# Nanobody variants against catechol 2,3-dioxygenase

The target is bacterial catechol 2,3-dioxygenase.

Target sequence: MTLALATMTLVVADYDSAIAFYCQRLGFTLISDTALDAGKRWVVVGPEGGGARLLLAQAVGPTQQAAIGNQTGGRVMGFVETDDFAGEHAAMLARGVQFIEAPRDEAYGRVAVFIDLYGNKWDLIEPKG

Starting nanobody, numbered sequentially along the chain: QVQLQESGGGLVQAGGSLRLSCTTSGFTSNKVIMSWFRQAPGEEREFVGEILPGGVFTRYADSVKGRFTISRDNAKNTFYLQMNSLKTEDTAVYYCARQSIYTKGGLDPEWYDPWGQGTQVTVSS

Every structure and binding outcome below comes from computation rather than experiment.

## CDR2 and the start of CDR3

The first candidate carries L52S in CDR2, which, per the model, probably impairs recognition of the target. Binder Leu52 only grazes target Ser17 and Leu117, yet with serine the nanobody cannot be placed reliably. Leucine's nonpolar bulk may matter more than its light contacts suggest. The starting design remains the running best.

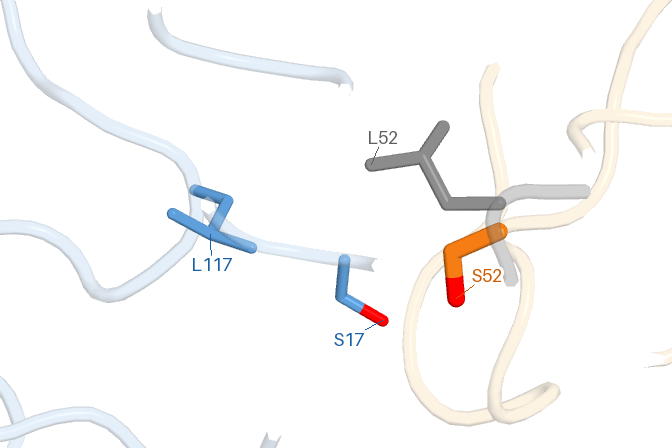
L52S is overlaid on the earlier pose near target Ser17 and Leu117, with the old side chain gray, the new one orange and target residues blue. Dashes in these pictures mark polar contacts in a single prediction; some don't hold up in repeat predictions, and the text doesn't count them.

For the S100H variant in CDR3, predicted affinity declines. The backbone of binder Ser100 hydrogen-bonds to target Gln24, while the histidine variant has no dependable pose. A bulky ring could disturb the loop shape that presents this backbone.

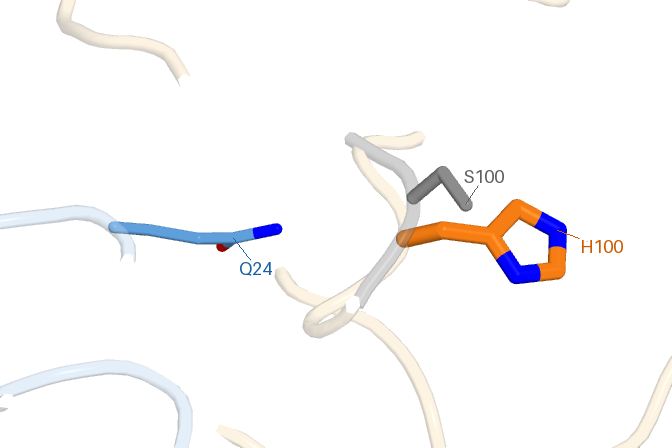
S100H is shown with target Gln24.

Should E50W be adopted in CDR2, the target is expected to be held more weakly. Binder Glu50 forms a salt bridge with Arg25 on a target helix. Tryptophan removes the complementary charge and adds bulk, either of which could explain its uncertain placement.

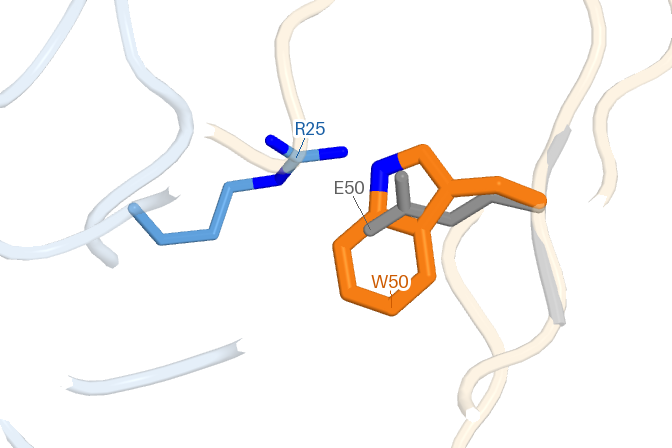
E50W is overlaid on the earlier pose beside target Arg25.

Per the model, P53K in CDR2 probably weakens recognition. Binder Pro53 rests against target Asp16 and Ala20, and its backbone hydrogen-bonds to target Ser17. Lysine yields no settled complex despite the nearby acid, suggesting that a compact fit against this helix matters more than added charge.

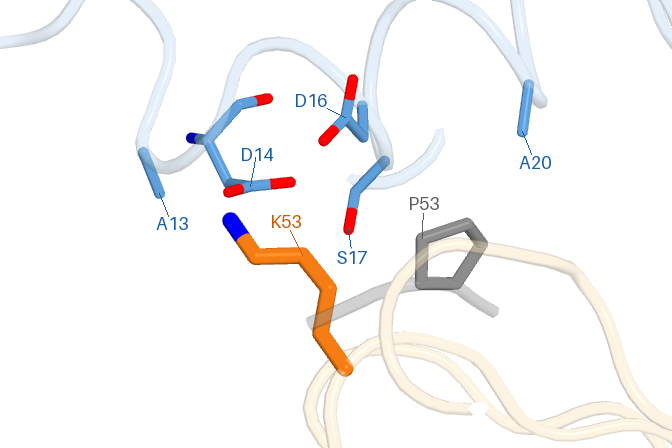
P53K is overlaid on the earlier pose near target Asp16, Ser17 and Ala20.

For the Q99N variant in CDR3, computed affinity falls. Binder Gln99 makes only marginal contact with target Gln24 and Arg25, and the asparagine variant cannot be positioned with confidence. The shorter side chain may leave the amide out of reach of these polar residues.

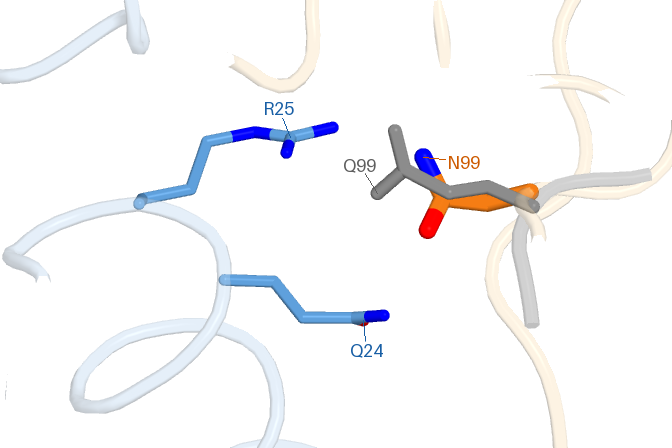
Q99N is overlaid on the earlier pose beside target Gln24 and Arg25.

With G55Q in CDR2, the target is predicted to be held more tightly. Binder Gly55 has no steady contact, whereas glutamine lies against target Ala13 and makes a backbone hydrogen bond to target Ser17. Elsewhere, binder Lys31 and Ile101 gain packing against target Asp16 and Ala20, respectively, and the backbone of binder Gly105 bonds to target Gln24. The new side chain appears to extend the interface onto a target loop and help seat the rest. This candidate becomes the running best.

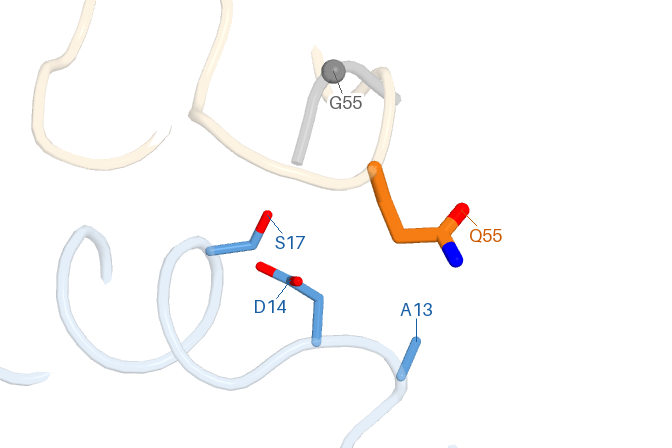
G55Q is shown near target Ala13, Asp14 and Ser17, with the old binder overlaid on the new pose.

## Central CDR3 and the neighboring loops

Per the model, N30H/G106S probably impairs recognition severely. Binder Asn30 in CDR1 brushes target Asp16, and binder Gly106 in CDR3 lies just within reach of target Gln24, Arg25, Ala94 and Arg95. The variant has no reliable pose, and the effects of its two replacements cannot be separated.

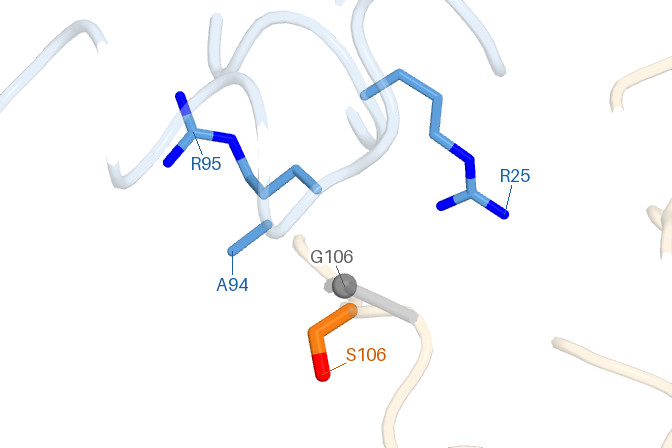
G106S is shown with target Arg25, Ala94 and Arg95.

For the P53L/Y102F variant, predicted affinity drops sharply. In the running best, binder Pro53 fits against target Asp16, Ser17 and Ala20, while Tyr102 in CDR3 leans on Leu30 in a target strand. No convincing complex emerges after the change. Losing proline's rigidity, tyrosine's hydroxyl or both could be responsible.

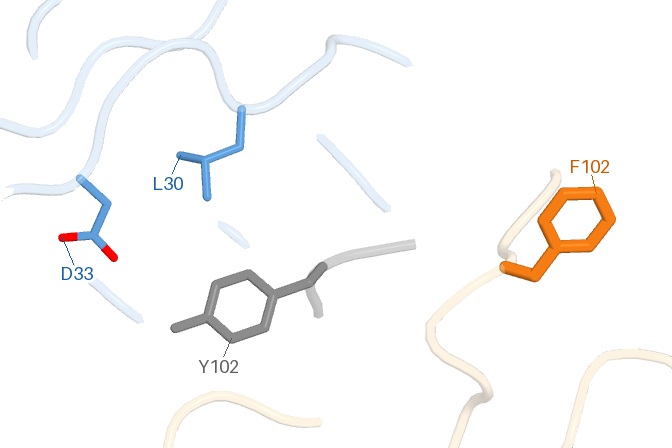
Y102F is overlaid on the earlier pose near target Leu30 and Asp33.

Should G106A be adopted, the target is expected to be held far more weakly. Binder Gly106 only skims the target helices bearing Arg25 and Arg95, yet a single added methyl group leaves the pose unresolved. There may be little room here, or the loop may need a backbone conformation that favors glycine.

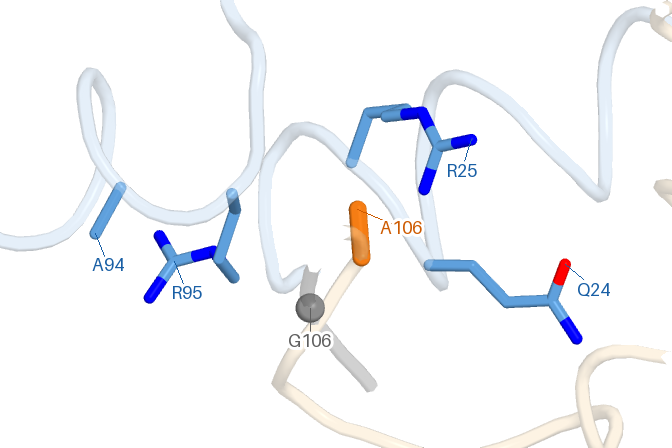
G106A is shown with target Gln24, Arg25, Ala94 and Arg95.

The model indicates that R59E/L107W probably harms recognition greatly. Binder Arg59 in CDR2 touches target Gly96 and sits near the like-charged target Arg25, while binder Leu107 in CDR3 covers target Arg95 and Gly96. Glutamate could in principle relieve the repulsion, but the pair gives no trustworthy pose. An oversized tryptophan or lost arginine packing might be the cause.

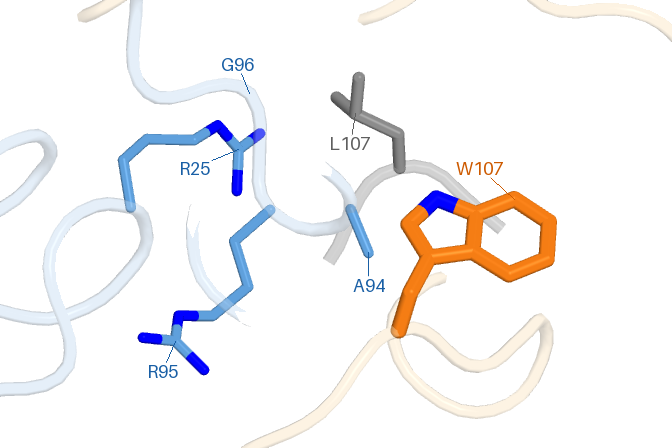
L107W is overlaid on the earlier pose near target Arg25, Ala94, Arg95 and Gly96.

For the P53R/Y102H variant, modelled affinity declines steeply. The replacements alter the binder's contact points with the target helix around Ala20 and with target Leu30, and the resulting placement is uncertain. Neither is isolated here, although the result agrees with P53K in disfavoring a long, basic residue at binder position 53. The running best still carries only G55Q.

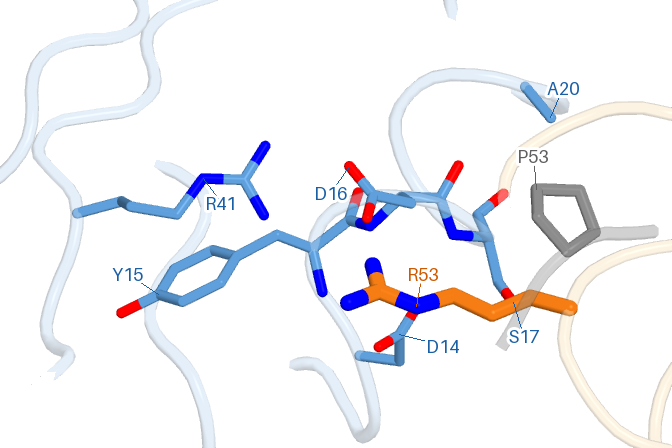
P53R is overlaid on the earlier pose near target Asp16, Ser17, Ala20 and Arg41.

## CDR1 and the packing surfaces of CDR2 and CDR3

With V32A/F57Y, the target is predicted to be held more tightly. Binder position 32 in CDR1 has no steady target contact as either valine or alanine. In CDR2, tyrosine lies against target loop residues Leu117 and Tyr118, just as phenylalanine does. These contacts do not explain the gain, and neither replacement can be credited alone. Both join G55Q in the running best.

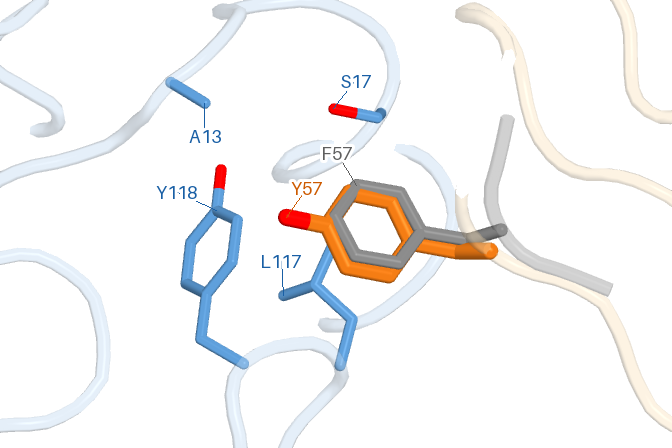
F57Y is shown with target Ala13, Ser17, Leu117 and Tyr118.

Per the model, G106Q probably impairs recognition. In the running best, the backbone of binder Gly106 now hydrogen-bonds to target Arg25. Glutamine loses that bond and finds no steady partner, although binder Leu52 gains contact with target Ala20. As with alanine, a side chain here seems to disturb the loop's approach to the target.

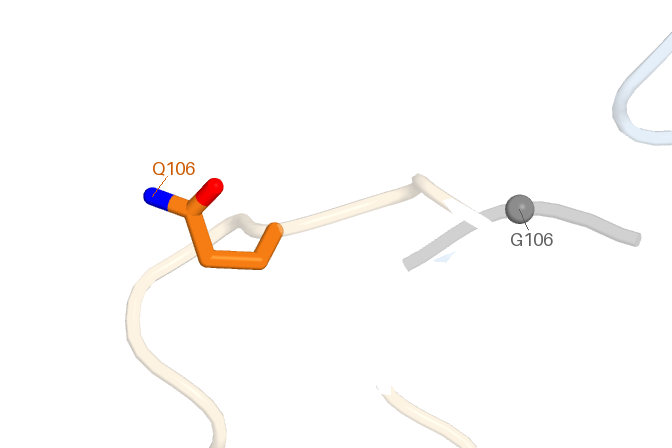
G106Q is shown with the old binder overlaid on the new pose and no target residue close enough to draw.

For the Y57N/G106D variant, predicted affinity falls markedly. Asparagine removes the aromatic ring that meets target Leu117 and Tyr118, and aspartate replaces the glycine bonded to target Arg25. No dependable pose results, despite the chance of pairing with that arginine. Either replacement may contribute.

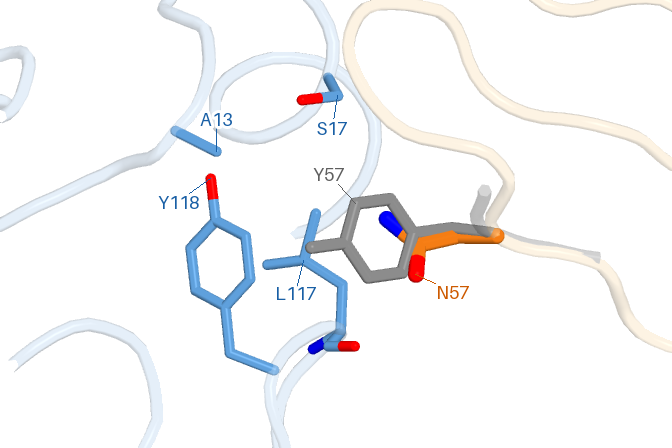
Y57N is overlaid on the earlier pose near target Ala13, Ser17, Leu117 and Tyr118.

Should L52W be adopted, the target is expected to be held much more weakly. Binder Leu52 contacts target Leu117, while tryptophan also reaches target Ala20, Phe21 and Arg25, and the pose shifts. Binder Tyr57 gains contact with target Ile115 and Asp116, and binder Lys31 moves away from the like-charged target Arg41. However, binder Lys31 and Ile33 lose their packing against target Asp16 and Ala20, respectively. The large ring seems to gain its contacts at the expense of the overall fit, and it is not carried forward.

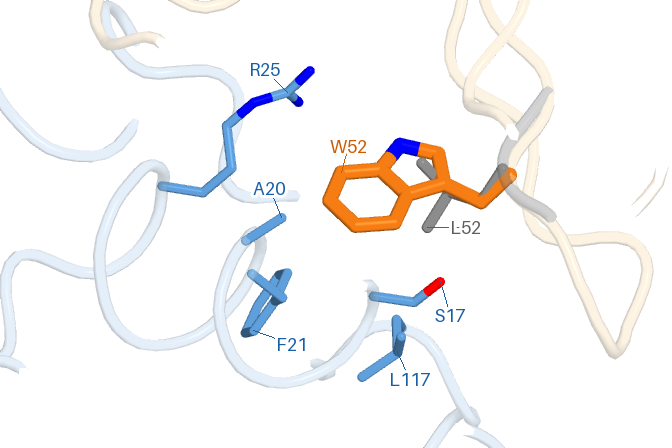
L52W is shown near target Ala20, Phe21, Arg25 and Leu117, with the old binder overlaid on the new pose.

According to the model, Y102K probably weakens recognition severely. Binder Tyr102 rests on target Leu30 and now also hydrogen-bonds to target Asp33. Lysine could pair with the acid, but the variant cannot be placed reliably. This strand surface appears to suit a flat ring with a polar tip better than a flexible cation.

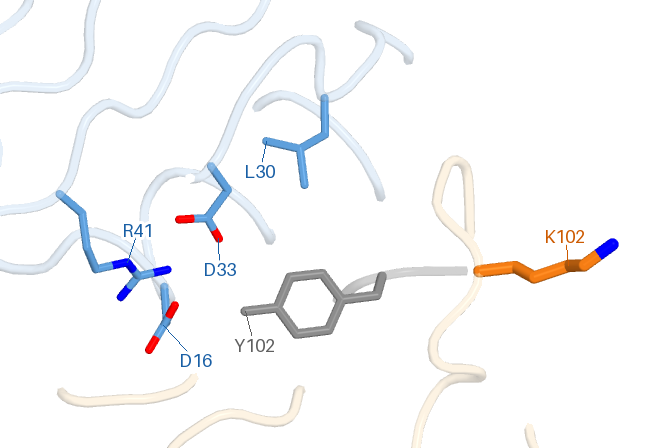
Y102K is overlaid on the earlier pose near target Asp16, Leu30, Asp33 and Arg41.

For the S29D variant in CDR1, predicted affinity improves. Neither serine nor aspartate makes steady contact with the target, so direct contacts offer no explanation. An effect on loop shape or longer-range electrostatics is possible. S29D enters the running best.

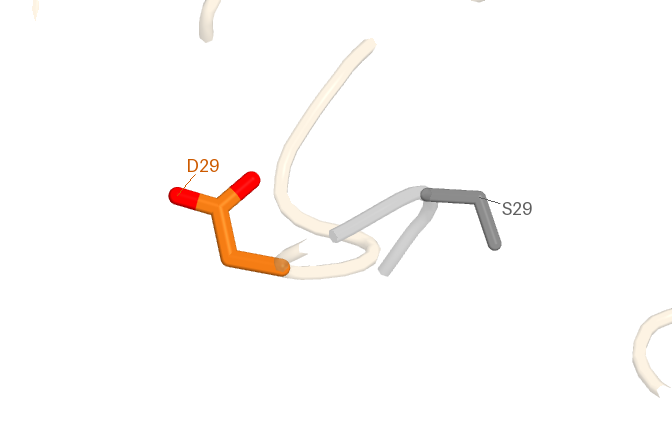
S29D is shown with the old binder overlaid on the new pose and no target residue close enough to draw.

With L52V, the target is expected to be held far more weakly. Binder Leu52 now sits against target Ala20, and the valine variant has no well-defined pose. Together with the serine and tryptophan results, this suggests that the site needs leucine's particular length and shape as well as its nonpolar character.

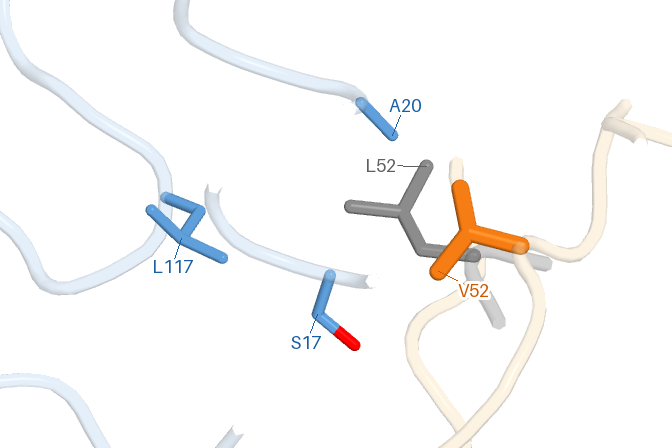
L52V is shown with target Ser17, Ala20 and Leu117.

## The whole interface

The best design overall carries S29D/V32A/G55Q/F57Y. It is predicted to bind far better than the starting nanobody, and its interface is modelled with confidence.

Final sequence: QVQLQESGGGLVQAGGSLRLSCTTSGFTDNKAIMSWFRQAPGEEREFVGEILPGQVYTRYADSVKGRFTISRDNAKNTFYLQMNSLKTEDTAVYYCARQSIYTKGGLDPEWYDPWGQGTQVTVSS

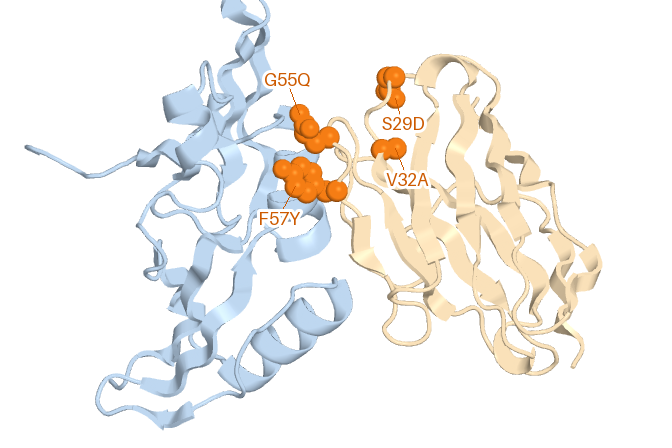
The final complex is shown with the target pale blue, the binder pale orange and side chains that differ from the start as orange spheres.

The predictions favor a close, largely nonpolar fit along the helical target surface from Asp16 to Gln24, supplied by binder Ile33, Leu52, Pro53 and Ile101. Polar contacts surround this patch. Binder Lys31 and Glu50 form salt bridges with target Asp16 and Arg25, respectively. Binder Gln99 and Tyr112 hydrogen-bond to that same arginine, and the CDR3 backbone bonds to target Gln24.

At the edges, the favored binder has Gln55 against target Ala13 and Asp14, and an aromatic residue at position 57 against target Leu117 and Tyr118. Its Tyr102 serves both target Leu30 and Asp33, and its Leu107 covers target Arg25, Arg95 and Gly96.

Within the binder, the predictions argue against adding a side chain at Gly106, resizing Leu52, shortening Gln99, putting bulky rings at positions 50 or 100, or replacing Pro53 or Tyr102 with a long, basic residue. They favor preserving the existing fit over adding contacts or opposite charges that disturb it.